Designing a minibinder against a Bacteroidota N-acetyltransferase domain

The surface covered by this binder combines a glycine-rich loop with neighbouring helices that carry aromatic and charged side chains. It belongs to the target, an N-acetyltransferase domain-containing protein from Bacteroidota, and its partner is a helical minibinder of 63 residues. Every structure and binding effect described here is a computer prediction, with nothing measured.

Target sequence: MNIRKGEKKDMKAVLDLIQELATFEKEPDAVVVTVADLERDGFGDYPLFHTFVAEVNGRIVGIALYYYRYSTWKGKTIHLEDLIVKEDMRGAGVGFELYSKIIEQGKIDKVRRIEWAVLDWNTPAIDFYIKSGAKILEDWRVAQMDENGINEFLSKL

Starting binder: SERERLSEAFFAAISRMPDEDLTDEELAVYRRGFDYMAPPRSGGREADDEIIRLMAEIVERHR

Predicted complex (target, then binder):
């Protein structure tokens, strides 16, 4: 198994893994991003995200997709958006190696925080993250406004 | 499923053990089990029988 930086040529396989997960979670229509979007947004003059890919025999079997955020308390930080292992490759340690690579990247970049979301009912993952040294924040809520909400708010101005 | 429930229960038990109490081999098994528990939105595929058995042995050894 080889873990390397994802390249533009990998974005079809990256999107396939994102779609596989969305379909498994019973949200097959939720993924609206295309390969062209990933190529433009990840490999242009101002990359919006970065990836590590796990590769076995020339096939991509897992990904970690992340991007930088800015914290007014901590400066540049890493947000881990996706950590995905292909179904038939689970149990080989691929997920842990990708997770470790993200933590290592945080040290290389000298970030003061790495963050991600985990579903509140996924107790096994939460337990793993706590054991690995992460803390679960229970006081903050995430607010989101979708396109309709944006348009509706502005139409009232 | 029963297999999902067992794998999660053993994984949770190992999660409560201090790292210094686990051997390198036991930690490797635990880390293989993590593949079934991550990512943020994905709950389990069932761990295979080998992983479930190995985790059960860790739990029994540390009783």

Each design makes one or more replacements in the incumbent, the best binder so far. Replacements carry forward only if the design outranks it.

1. F34W, D35K and A38M together rank far worse than the starting binder. The original Phe34 lies among the target's Leu83, Phe96 and Phe128, while binder Asp35 hydrogen-bonds to the target backbone from Gly91 to Gly95. The variant cannot be placed reliably. Lysine is probably a poor substitute for a carboxylate facing backbone NH groups, but the added bulk at 34 and 38 could also be responsible.

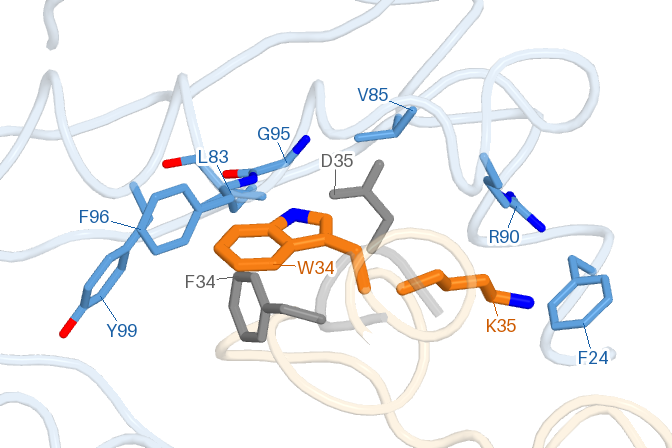
F34W and D35K near target Leu83, Arg90, Gly95 and Phe96, with old side chains in gray, new ones in orange and target residues in blue. Here and below, any dashes link polar atoms that lie close in one sampled model; the description keeps to bonds found in a majority of the models.

2. P39I is predicted to improve binding and gives a new incumbent. Proline, in the binder loop after helix 2, only grazes the target, whereas isoleucine rests against target Phe24 and Arg90. A branched hydrophobic side chain plausibly fills this space better. Removing proline may also let the loop adjust, since binder Pro40 now reaches target Glu25 and binder Arg41 reaches target Trp121.

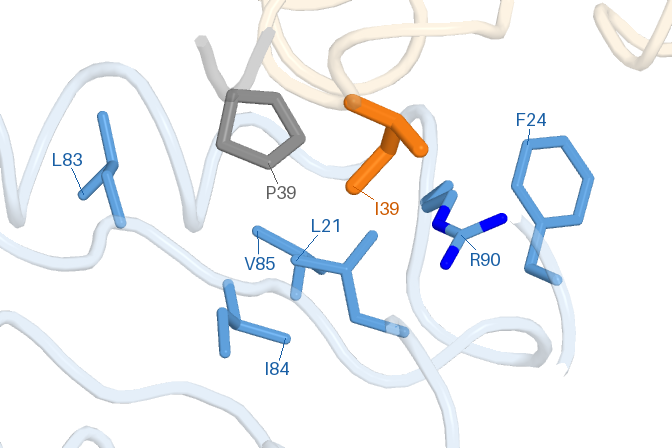
P39I with target Phe24, Leu83, Val85 and Arg90.

3. The predicted effect of M17I, D19L and P40V is strongly negative. In the incumbent, Asp19 forms a salt bridge with target Lys131, and Pro40 sits against target Leu21, Glu25 and Leu119. Leucine cannot pair with a charge, and valine lacks proline's rigid ring. Either could matter, but no dependable model of the complex emerges to tell them apart.

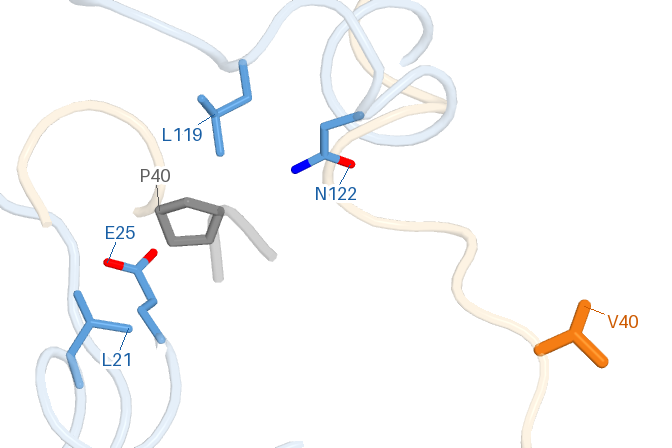
P40V, laid onto the earlier design's pose, beside target Leu21, Glu25, Leu119 and Asn122.

4. With D35T, I39W and G43F, the design is far inferior by the score, and its position on the target is uncertain. Threonine lacks the charge that binder Asp35 presents to the target's glycine-rich loop. Tryptophan may be too large for the space beside target Phe24, and phenylalanine may strain the binder loop where glycine skims target Trp121.

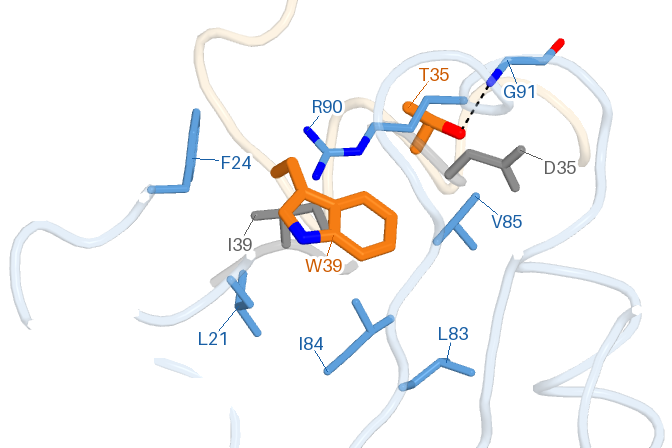
D35T and I39W near target Phe24, Leu83, Arg90 and Gly91.

5. S7F, Y30F and Y36Q are predicted to impair binding severely. On binder helix 2, Tyr30 leans on target Phe128 and Lys131, and Tyr36 covers target Arg90 and Gly91, hydrogen-bonding to the arginine's backbone. The replacements remove a hydroxyl from the first and a ring from the second, while adding bulk near target Pro124. Without a trustworthy bound structure, the cause stays open.

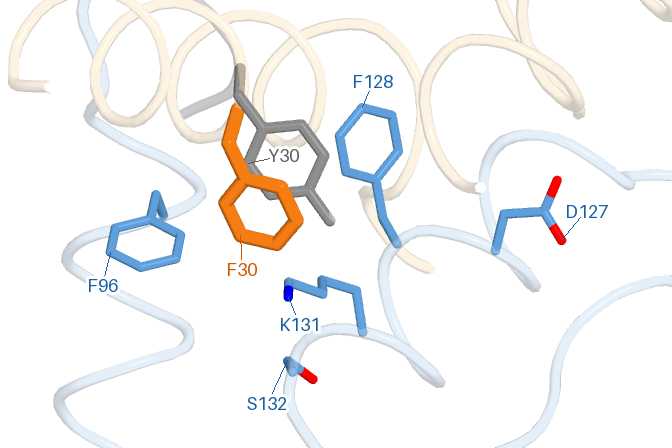
Y30F beside target Phe96, Phe128 and Lys131.

6. Combining I14L, R32K and E46D gives a design that ranks far worse. Beforehand, binder Ile14 touches target Lys131, binder Arg32 hydrogen-bonds to the backbone of target Gly91, and binder Glu46 meets target Phe24. Each replacement keeps its chemical class, yet no convincing complex results. This suggests that shape or reach matters at one or more of these positions.

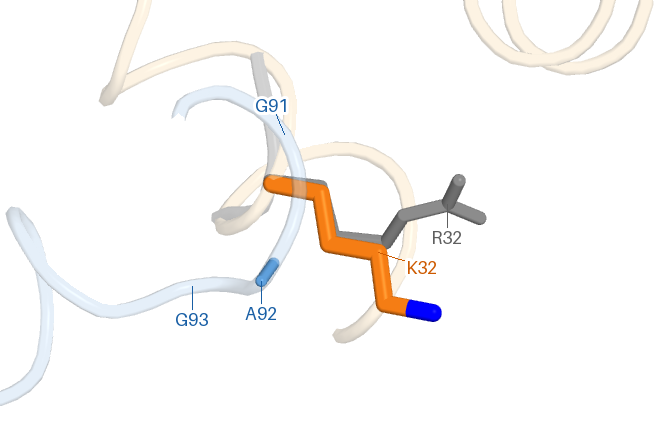
R32K next to target Gly91, Ala92 and Gly93.

7. F10Y, M17I and G44P rank far better, and all three join P39I in the incumbent. Binder Pro44 lies against target Trp121, where glycine had no stable contact. Position 10 stays off the interface, and binder Ile17 keeps methionine's backbone hydrogen bond to target Lys131. Elsewhere, binder Met37 and Ala38 engage target Ala125, while binder Ser15 draws back from the target. Proline may stiffen the loop and offer its ring to the tryptophan, though its contribution is not isolated. M17I, also present in design 3, is evidently tolerable in this company.

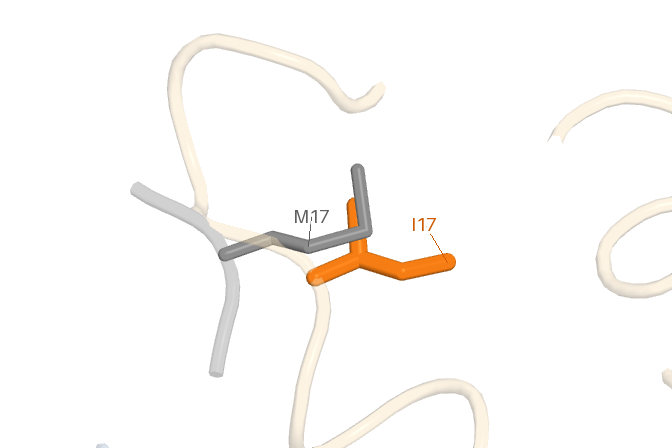
M17I, with no target residue close enough to be drawn.

8. For S15N, I39P and S42G, the predicted effect is large and negative. In the current incumbent, Ile39 contacts target Leu83, and Ser42 hydrogen-bonds to target Glu25 and, through its backbone, to target Asn122. Proline and glycine merely brush the surface. Binder Asn15 adds contacts with target Pro124, Asp127 and Phe128, but these apparently cannot offset the loop's looser hold.

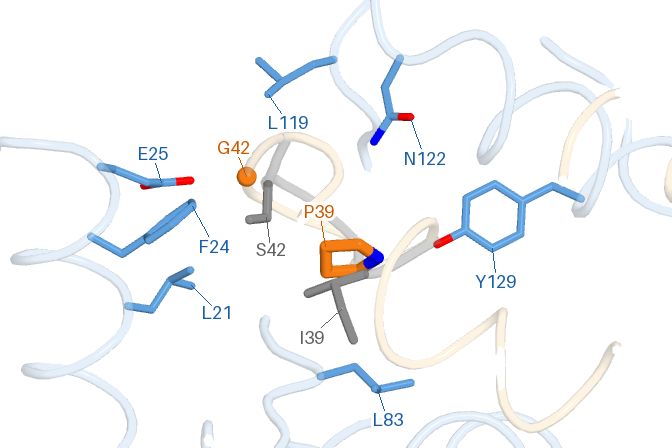
S42G and I39P near target Glu25, Leu83, Asn122 and Tyr129.

9. S15N alone ranks about the same as the incumbent and is not kept. Serine on binder helix 1 scarcely reaches the target, while the longer asparagine hydrogen-bonds to the backbone of target Pro124 and touches Asp127 and Phe128. Losses elsewhere may cancel the gain, including binder Met37's backbone bond to target Ala125. This result points to the two loop replacements as the source of design 8's decline.

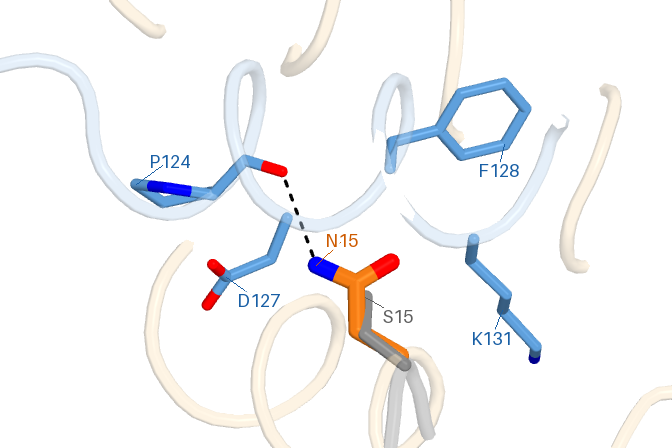
S15N with target Pro124, Asp127, Phe128 and Lys131.

10. S15Y, P18Y and D19Q make a design that is much inferior by the score. Both tyrosines find partners, binder Tyr15 at target Pro124 and Phe128, and binder Tyr18 at target Lys131. However, neutral glutamine gives up the salt bridge to that lysine, binder Ile17 loses its backbone bond to it, and binder Phe11 separates from target Phe128. The new aromatic contacts seem a poor exchange.

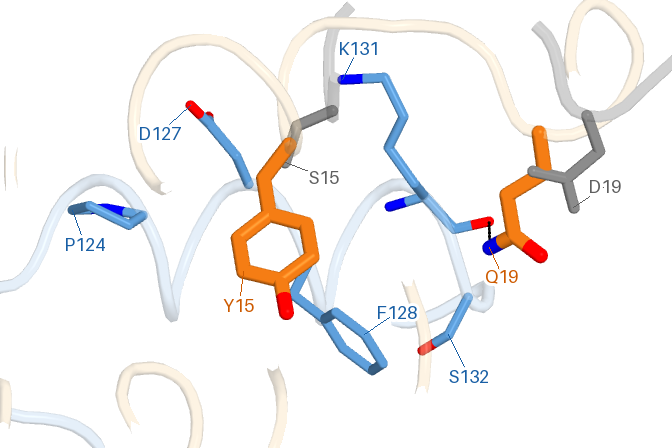
S15Y and D19Q beside target Pro124, Phe128, Lys131 and Ser132.

11. Together, I17F, D19F and I39Q are predicted to impair binding greatly. Binder Phe17 retains the backbone bond to target Lys131, but binder Phe19 can only lie against the lysine where aspartate paired with its charge. At 39, polar glutamine makes glancing contacts in place of isoleucine's fit against target Leu83. Both losses are plausible causes, and a new salt bridge from binder Arg16 to target Asp127 does not rescue the design.

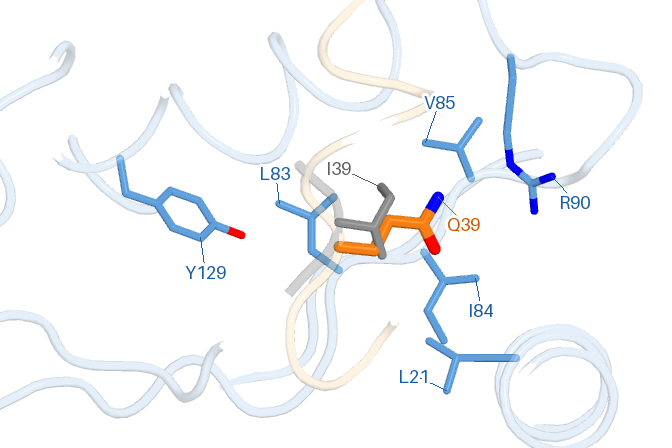
I39Q among target Leu21, Leu83, Val85 and Arg90.

12. The design carrying D35Y, Y36Q and G43D ranks far worse and has no well-defined place on the target. In the incumbent, Asp35 bonds to the backbone of target Gly91 and Gly95, and Tyr36 to that of target Arg90. A bulky ring at 35 is unlikely to reproduce this fit. Binder Gly43 also makes a backbone bond to target Glu25, so aspartate there could bring like charges together.

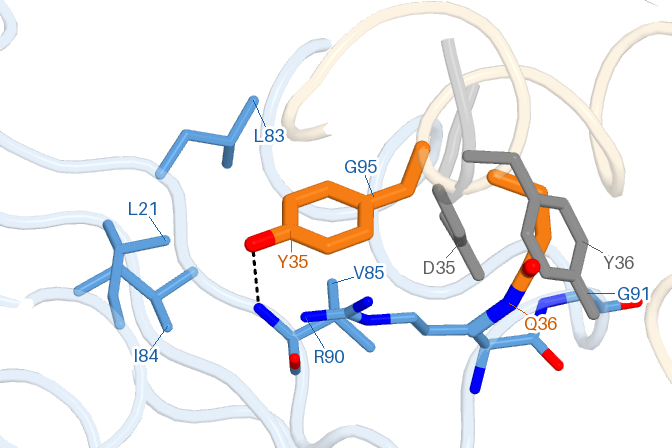
D35Y and Y36Q near target Val85, Arg90, Gly91 and Gly95.

13. D19E, R31S and F34G have a strongly negative predicted effect, and the bound arrangement is unresolved. Glycine removes the binder ring that sits among target Leu83, Gly95, Phe96, Tyr99 and Phe128, and it may destabilize helix 2. Serine shortens the side chain resting on target Phe96. Glutamate preserves the charge facing target Lys131, which makes lost packing the likelier explanation.

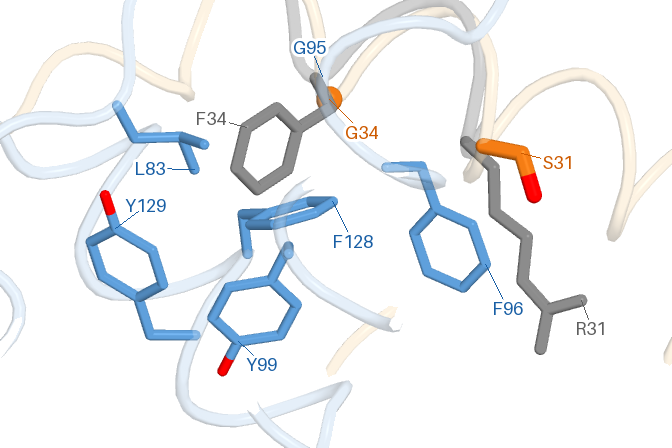
F34G and R31S with target Leu83, Phe96, Tyr99 and Phe128.

14. F34T, I39L and G43I leave the design inferior by the score. Of phenylalanine's partners, the small threonine keeps only target Phe128. Binder Leu39 meets target Val85 and Gly95 instead of Leu83, and binder Ile43 preserves the backbone bond to target Glu25 while touching Trp121. The loop's contacts may soften the cost of vacating the aromatic pocket, since the decline is smaller than in design 13.

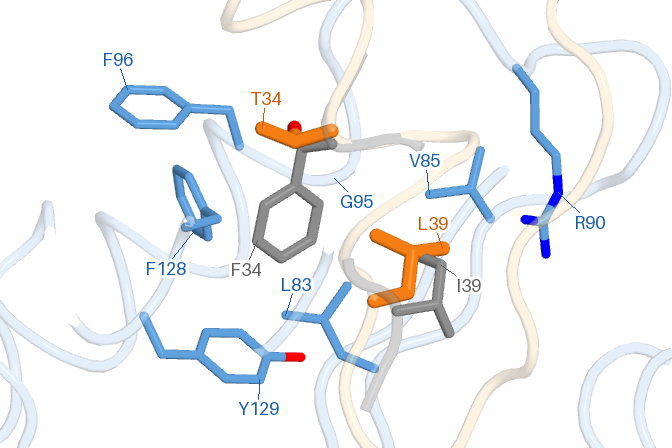
F34T and I39L among target Leu83, Val85, Gly95, Phe96 and Phe128.

15. With E4L, S15N and A56G, the design is superior by the score and becomes the incumbent. Binder Asn15 again turns serine's marginal contact into a bond to the backbone of target Pro124, with support from Asp127 and Phe128. Binder Ile14 and Tyr30 gain hydrogen bonds to target Lys131. All this also happens in design 9 without benefit, which implicates E4L on helix 1, A56G on helix 3, or their interplay with asparagine. Neither position holds a lasting target contact before or after, so the contacts do not explain the gain.

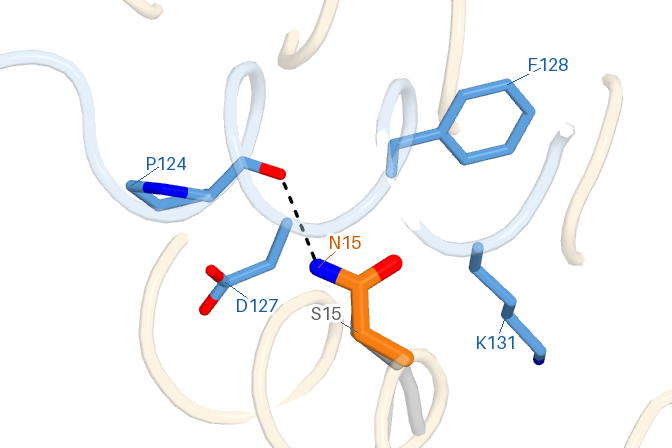
S15N alongside target Pro124, Asp127, Phe128 and Lys131.

16. F11G, I17Y and F34I are predicted to impair binding sharply, so the incumbent stays. Its Phe11 covers target Pro124 and Phe128, and its Phe34 meets the same Phe128 along with target Gly95, Phe96 and Tyr99. Removing both rings probably weakens this hydrophobic cluster. The variant yields no reliable complex, however, and tyrosine at 17, where the incumbent bonds to the target through its backbone, may contribute too.

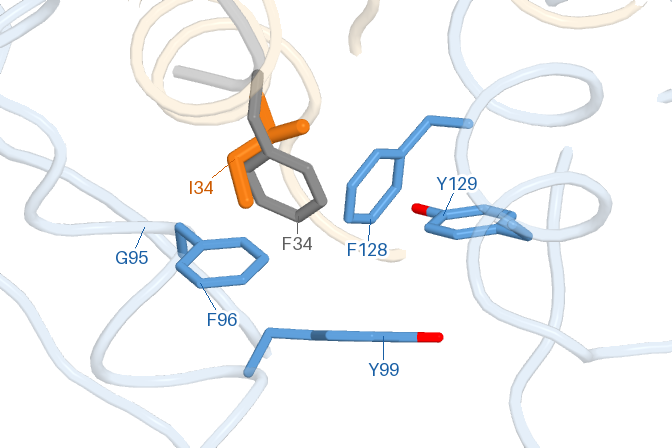
F34I near target Gly95, Phe96, Tyr99 and Phe128.

The overall best is design 15, which carries E4L, F10Y, S15N, M17I, P39I, G44P and A56G. It ranks far better than the starting binder, and its interface is predicted with confidence.

Final binder: SERLRLSEAYFAAINRIPDEDLTDEELAVYRRGFDYMAIPRSGPREADDEIIRLMGEIVERHR

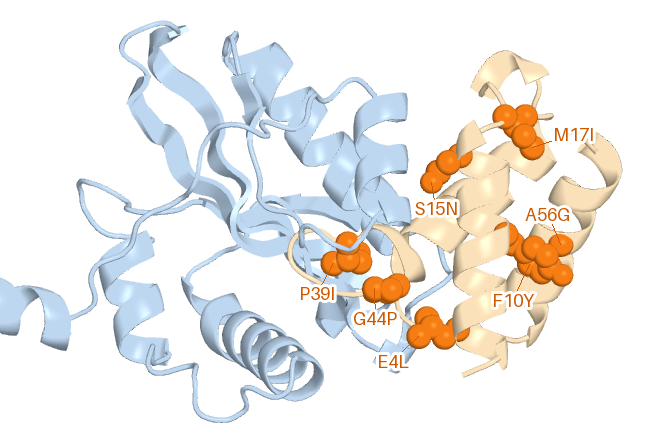
The whole final complex, with the target in pale blue, the binder in pale orange and side chains that differ from the start as orange spheres.

Against this target, the predictions favor a binder anchored by helix 2. Position 34 supplies phenylalanine to the pocket lined by target Phe96, Tyr99 and Phe128, and position 35 supplies aspartate to the target backbone from Gly91 to Phe96. Binder Arg32 and Tyr36 hold the same target loop, while binder Phe11 and Tyr30 extend the aromatic cover over target Phe128. At the edge, binder Asp19 pairs with target Lys131.

In the binder loop after helix 2, the predictions favor a medium-sized hydrophobic residue at 39, where isoleucine is the only replacement shown to help by itself. The best model also has binder Arg41 forming salt bridges with target Glu81 and Asp82, binder Ser42 bonding to target Glu25, and binder Pro44 against target Trp121.

The changes to avoid are shrinking or enlarging the side chain at 34, removing the carboxylate at 19 or 35, losing the ring at 36, and putting proline, glutamine or tryptophan at 39. Most of these warnings come from grouped replacements, so they describe recurring patterns without assigning individual blame. Throughout, added contacts alone are no guarantee of better predicted binding, especially when established ones are lost in exchange.